# A helical minibinder against bacterial acyl carrier protein

The most distinctive residue of this site is a serine, set between an aspartate and a leucine at the start of a helix. In the target, bacterial acyl carrier protein, this serine normally bears the phosphopantetheine arm that holds growing acyl chains. Around it lie exposed hydrophobic side chains, bordered by many acidic ones.

Target sequence: MDSEVFARIRDYLADQLEVDPEKITPESDIVNDFGADSLDVIDMITTLSDEFGVEIPDEDIETFHTVGDVVNYLEERL

Starting minibinder, 80 residues: SEAARRKAEKFTRFFARYAFGRVDRFASGAEAGERPSPKDTRFARRAAERVDQFGIEPLLKPEHKEIMRRARAVLARLAQ

Backbone model:
């Protein structure tokens, strides 16, 4: 996955979770691989939703497990 | 602004669903004399910061406002 959306999300997560951006892949599990908690996920969704102009319903957020899930969701709606 | 208000409402719904339970347990445990873990303390502190950052206090239900008040009191005591 080589996209501007992935790069933005990778950089966001690296900064907010203090994770090496080189360790972040589309297959990375946001909670299990990086120790993200519910506040981290909420912060990410609200920030990226605003930045990309994509509304993300509550029920769709529950399907987000990997970085790729989030990237694919946003790219489908851009 | 309208965009900021929608963001605050969205955050309030997610916070109510996913965060207040953990913050409540943090406050209740400390009030019962338990020593909060560093991880739970960090979570509660960040939760309070997000409530302030997104300006959602007026949107909180009374029970959630009380959880935040209790959690902030515990956080203040631990910071001494």
């Amino acid at each position: 996955m080589d996209s501007e959306v992935f790069a933005r999300i990778r950089d966001y997560l690296a900064d907010q979770l203090e994770v090496d951006p080189e360790k972040i892949t589309p297959e990375s599990d946001i909670v299990n691989d990086f120790g993200a908690d519910s506040l981290d996920v909420i912060d990410m969704i609200t920030t990226l939703s605003d930045e990309f102009g994509v509304e993300i319903p509550d029920e769709d957020i529950e399907t987000f497990h990997t970085v790729g899930d989030v990237v694919n969701y946003l790219e489908e709606r851009l | 602004s309208e965009a900021a208000r929608r963001k605050a409402e969205k955050f309030t719904r997610f916070f109510a669903r996913y965060a207040f339970g953990r913050v409540d347990r943090f406050a209740s445990g400390a009030e019962a004399g338990e020593r909060p873990s560093p991880k739970d303390t960090r979570f509660a502190r960040r939760a309070a910061e997000r409530v302030d950052q997104f300006g959602i206090e007026p949107l909180l239900k009374p029970e959630h406002k009380e959880i935040m008040r209790r959690a902030r009191a515990v956080l203040a005591r631990l910071a001494q």

All structures and binding effects described here were inferred by computation, and none was observed in an experiment.

The starting binder laid its first two helices against the surface around that serine, target S38. Each trial made one mutation in the running best and was compared with it.

## 1. R46E

Binder R46, on helix 2, formed salt bridges with target D37 and D40 and rested against target L39. With glutamate in its place, predicted affinity fell. The variant had no reliably modelled binding position, so its contacts could not be read. Putting a negative charge beside these aspartates probably turned attraction into repulsion. The starting design remained the running best.

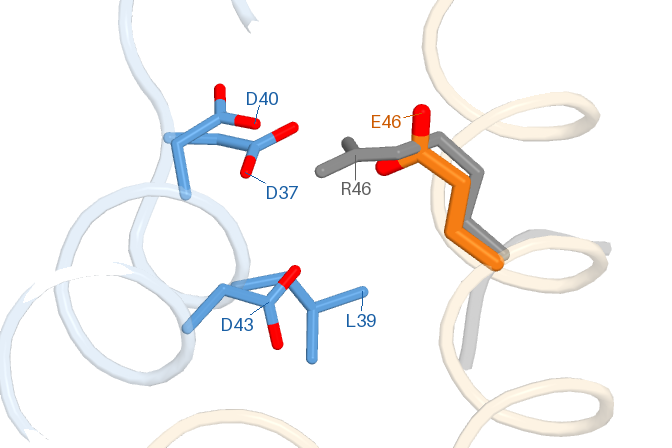
R46E laid onto the earlier design's pose, with the old side chain in gray, the new one in orange and target D37, L39, D40 and D43 in blue. The close-ups each come from a single predicted structure, whose polar contacts are dashed; the discussion ignores those that don't recur across predictions.

## 2. F14L

On helix 1, binder F14 lay against target I42, D58 and I61. Changing it to leucine gave a better predicted binder, which became the running best. L14 touched the same residues, so the contacts alone did not explain the gain. A smaller, more flexible hydrophobic side chain may have fitted more easily between the target's isoleucines.

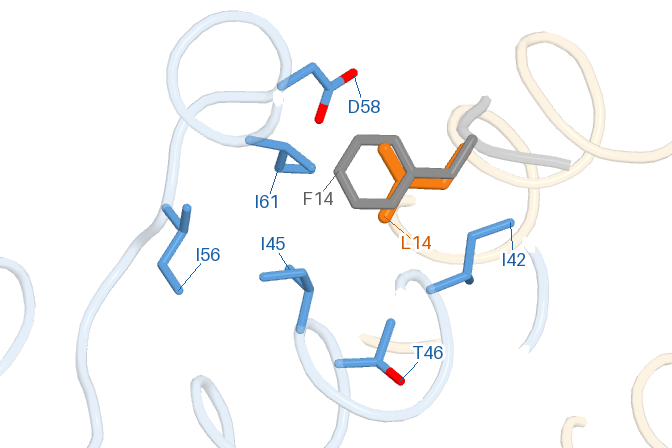
F14L with target I42, I45, T46, I56, D58 and I61.

## 3. F43S

Serine replaced binder F43, a helix 2 residue whose ring covered target D37 and L39. The predicted effect was strongly negative, and F43 was kept. The variant could not be placed on the target with confidence. A short polar side chain presumably offered the exposed target leucine too little nonpolar surface.

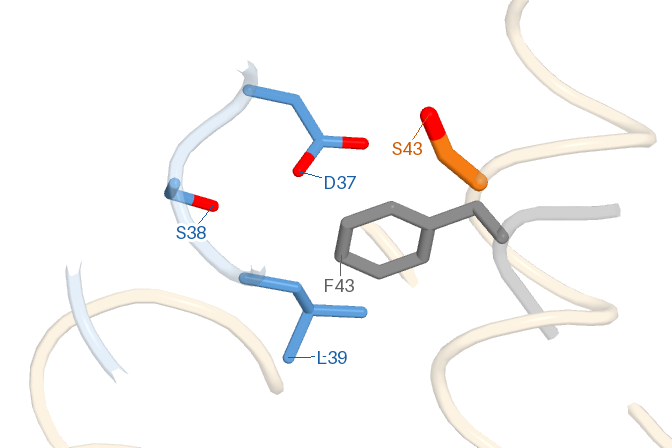
F43S with target D37, S38 and L39.

## 4. K10S

In the running best, binder K10 on helix 1 donated a hydrogen bond to the backbone of target I56 and paired with target D58. Mutating it to serine lowered predicted affinity, so the lysine stayed. S10 only grazed target T46, and binder R50 lost a contact with target L39. Serine likely lacked both the reach and the charge to engage this edge of the site.

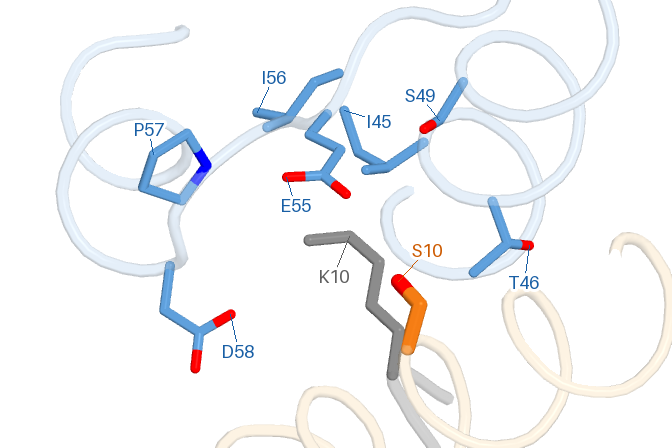
K10S with nearby target residues, including T46, I56 and D58.

## 5. F54Y

Binder F54, on helix 2, had no consistent contact with the target. When it became tyrosine, predicted affinity rose, and the mutation was carried forward alongside F14L. Y54 formed a hydrogen bond with target D43 and leaned on target T46, while binder K10 gained a contact with target S49. The added hydroxyl probably gave the ring a polar anchor that drew it into the interface.

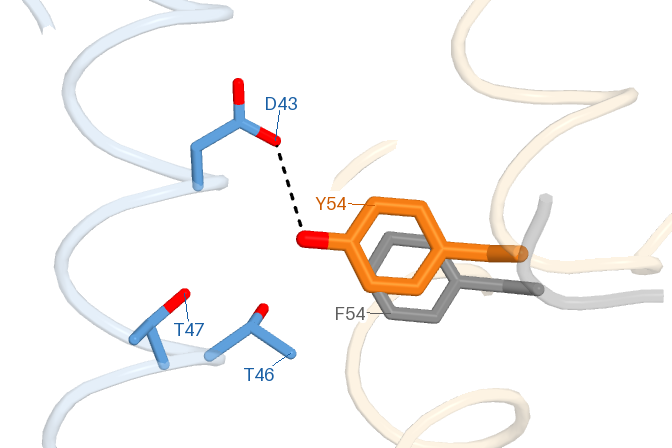
F54Y with target D43, T46 and T47.

## 6. F15D

This trial put aspartate in place of binder F15, which reached from helix 1 to target L39. The result was a much poorer predicted binder and was not kept. No dependable bound arrangement emerged. The likely cost was twofold: hydrophobic cover for the leucine was removed, and a negative charge was brought toward an already acidic protein.

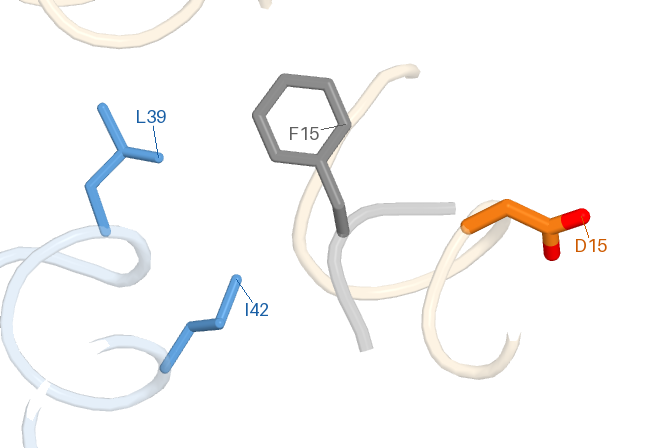
F15D laid onto the earlier design's pose, with target L39 and I42.

## 7. A47Y

The methyl group of binder A47, on helix 2, also sat against target L39. Enlarging the residue to tyrosine made predicted affinity fall sharply, and alanine was retained. Y47 still touched L39, but contacts disappeared along helix 1: binder K7 no longer packed against target D50, K10 against target S49, or L14 against target I45. These distant losses suggest that the ring acted as a wedge and shifted the binder.

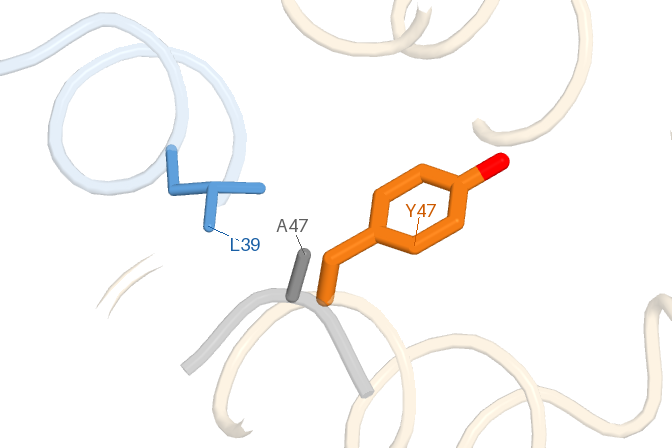
A47Y with target L39.

## 8. F11V

Binder F11, on helix 1, pressed against target I42 and was changed to valine. The predicted effect was strongly positive, making this variant the running best.

V11 made only glancing contact with target I42 and T46. However, binder F15 now reached I42, and binder Y54 gained a hydrogen bond to T46. Some packing was lost, between binder K7, K10 and L14 and target T46, S49 and I45, respectively. The phenylalanine may have crowded the interface, so that a smaller residue let its neighbours settle into more useful positions.

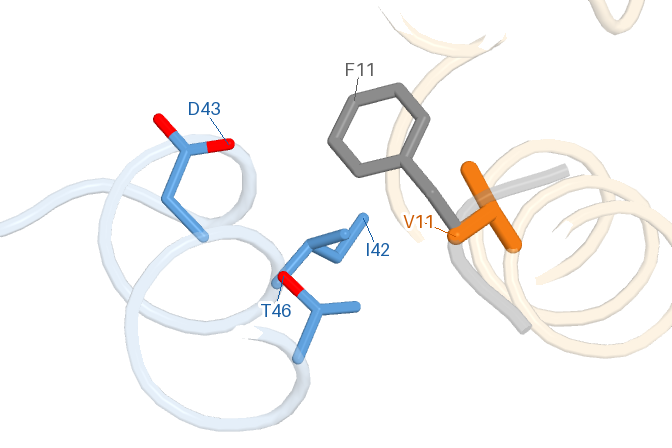
F11V with target I42, D43 and T46.

## 9. R17W

By this stage, binder R17 on helix 1 only brushed target D58, E59 and E62. Tryptophan at this position made a poorer predicted binder, and the arginine stayed. W17 had just a faint contact with E62, and binder L14 lost its contact with D58. Even without a stable salt bridge, arginine may have contributed through longer-range attraction to this acidic cluster, which a neutral ring could not supply.

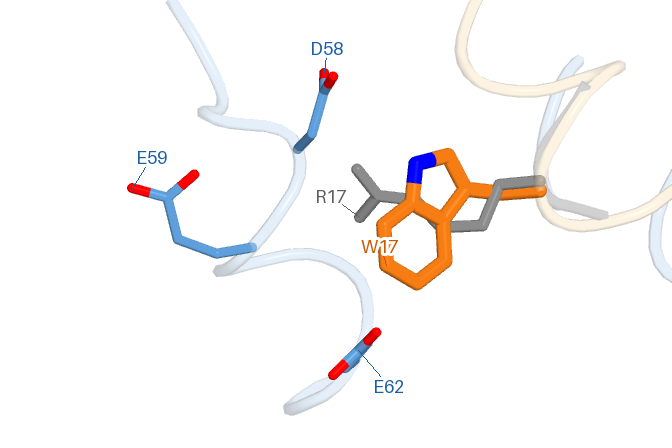
R17W with target D58, E59 and E62.

## 10. L14V

Valine was tried in place of binder L14, which spanned target I42, D58 and I61. Predicted affinity fell steeply, leaving leucine in the running best. V14 reached only I42, and the salt bridge between binder K10 and target D58 was lost. Together with trial 2, this suggested a preferred size and shape: phenylalanine was perhaps too bulky, whereas valine was too short to span the patch.

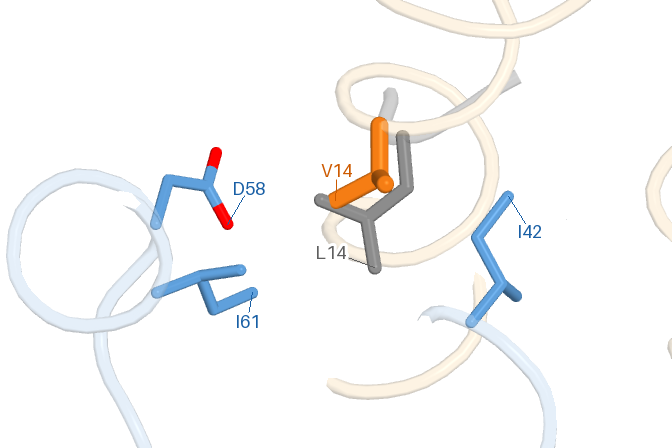
L14V with target I42, D58 and I61.

## 11. L75V

Binder L75 lay on helix 3 and made no lasting contact with the target. Replacing it with valine left predicted affinity about the same, and the mutation was not adopted. V75 did not engage the target either, which probably explains why the change mattered so little.

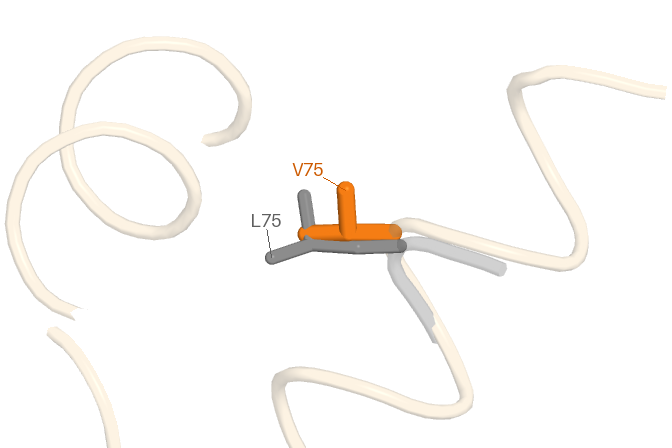
L75V, with no target residue near enough to be drawn.

## 12. R46P

Binder R46, still bridging target D37 and D40 and lying against target L39, was mutated to proline. The predicted effect was negative and large, so R46 was kept. P46 scarcely reached L39 and formed no salt bridges, although binder R50 gained packing against target D43. Like glutamate, proline removed the positive charge. It may also have distorted helix 2, since it cannot donate a backbone hydrogen bond.

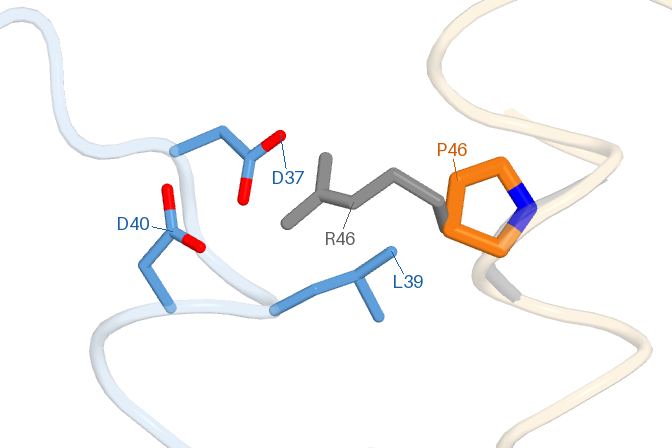
R46P with target D37, L39 and D40.

## 13. T12Y

Tyrosine replaced binder T12, a helix 1 residue with no persistent target contact. The predicted effect was roughly neutral, and the running best did not change. Y12 found no steady partner on the target despite its size. Adjacent residues in a helix point in different directions, and this one probably faced away from the site.

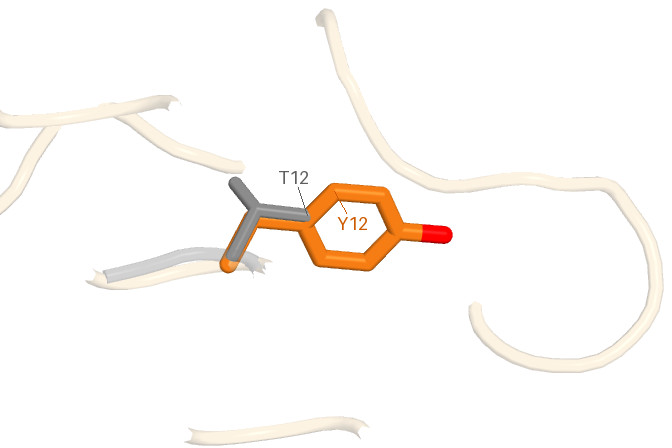
T12Y, with no target residue close enough to be shown.

## 14. F43I

Binder F43, in contact with target D37 and L39, was changed to isoleucine. This made a far poorer predicted binder, which was set aside. Binder I43 kept the contact with D37 but missed L39, and binder L14 parted from target D58. New salt bridges joined binder R42 to target D37 and binder R46 to target D43, against which binder R50 now also packed. These additions apparently could not replace the ring's cover over L39, and hydrophobicity alone seemed insufficient here.

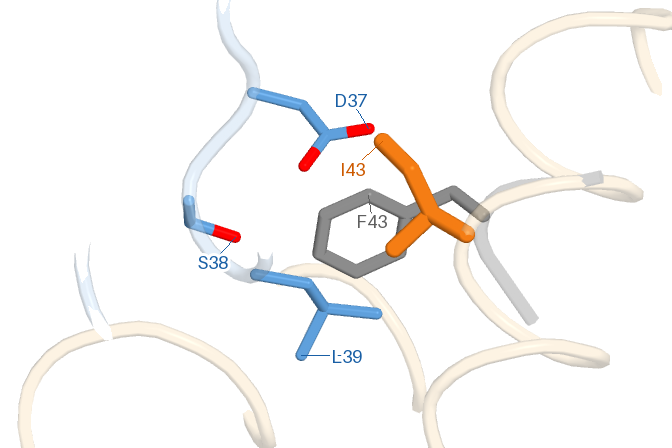
F43I with target D37, S38 and L39.

## 15. Y18R

Binder Y18, on helix 1, made a hydrogen bond through its backbone to target S38 and another through its side chain to target E62. Predicted affinity fell when it became arginine, so tyrosine was retained.

R18 preserved the bond to S38, bonded to the backbone of target D58 and touched target I61. Binder R17 gained packing and a salt bridge with D58, and binder K7 met target T46. However, the bond to E62 was gone, as were binder L14's contact with D58 and binder Y54's hydrogen bond to T46. The lost interactions may have been worth more than the new ones, even with an added charge complementary to the target.

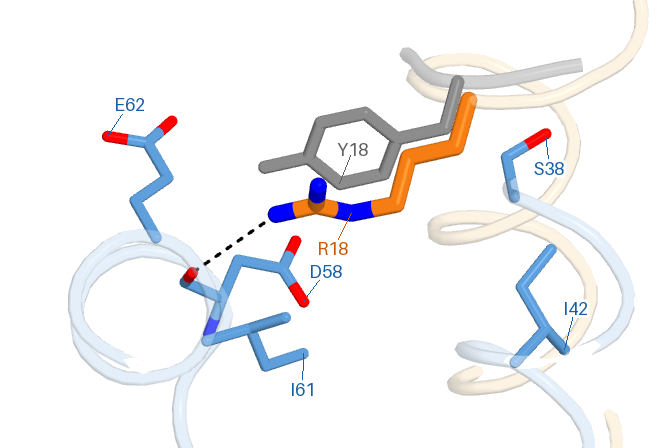
Y18R with target S38, I42, D58, I61 and E62.

## 16. F43D

Aspartate took the place of binder F43, whose ring lay over target D37 and L39. Predicted affinity fell a long way, and the running best stood. The new carboxylate sat close to the like charge of target D37, and binder A47 also lost touch with L39. Repulsion probably contributed, but the large losses with serine and isoleucine pointed to the missing ring as the shared cause.

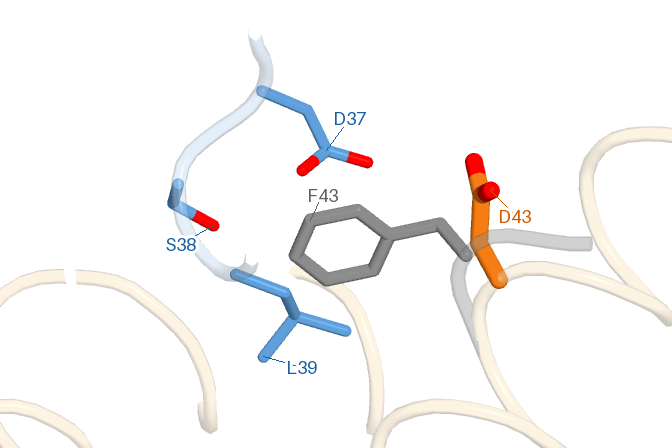
F43D with target D37, S38 and L39.

## The resulting design and what the target wants

The overall best was the design from trial 8. It carried F11V, F14L and F54Y, had a confidently modelled interface and was a far better predicted binder than the start.

Final sequence: SEAARRKAEKVTRLFARYAFGRVDRFASGAEAGERPSPKDTRFARRAAERVDQYGIEPLLKPEHKEIMRRARAVLARLAQ

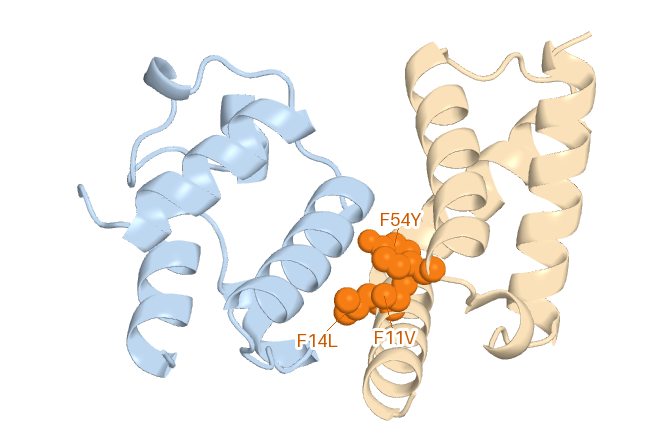
The whole final complex, with the target in pale blue, the binder in pale orange and the side chains changed by F11V, F14L and F54Y as orange spheres.

The predictions favored a closely fitted hydrophobic centre over target L39 and I42. Binder F15, F43 and A47 surrounded L39, with aromatic rings preferred at 15 and 43 and a small side chain at 47. Leucine was the best residue tried at binder position 14, spanning target I42 and I61. At binder position 11, valine was favored over phenylalanine despite making little contact itself.

Around that centre, the favored design met the target's acids with long, positively charged side chains. Binder R46 paired with target D37 and D40, binder K10 held target D58 and the I56 backbone, and binder R17 lay near the acidic cluster. Binder K7, R13 and R50 also formed salt bridges, but were not tested. Tyrosines were preferred at binder positions 18 and 54, the first bonding to target E62 and the second to target D43 and T46.

The predictions argued against acidic residues at binder positions 15, 43 and 46, proline at 46, bulk at 11 or 47, and short side chains at 10 or 14. They also disfavored tryptophan at 17 and arginine at 18, while the mutations away from the interface, at 12 and 75, offered no predicted gain.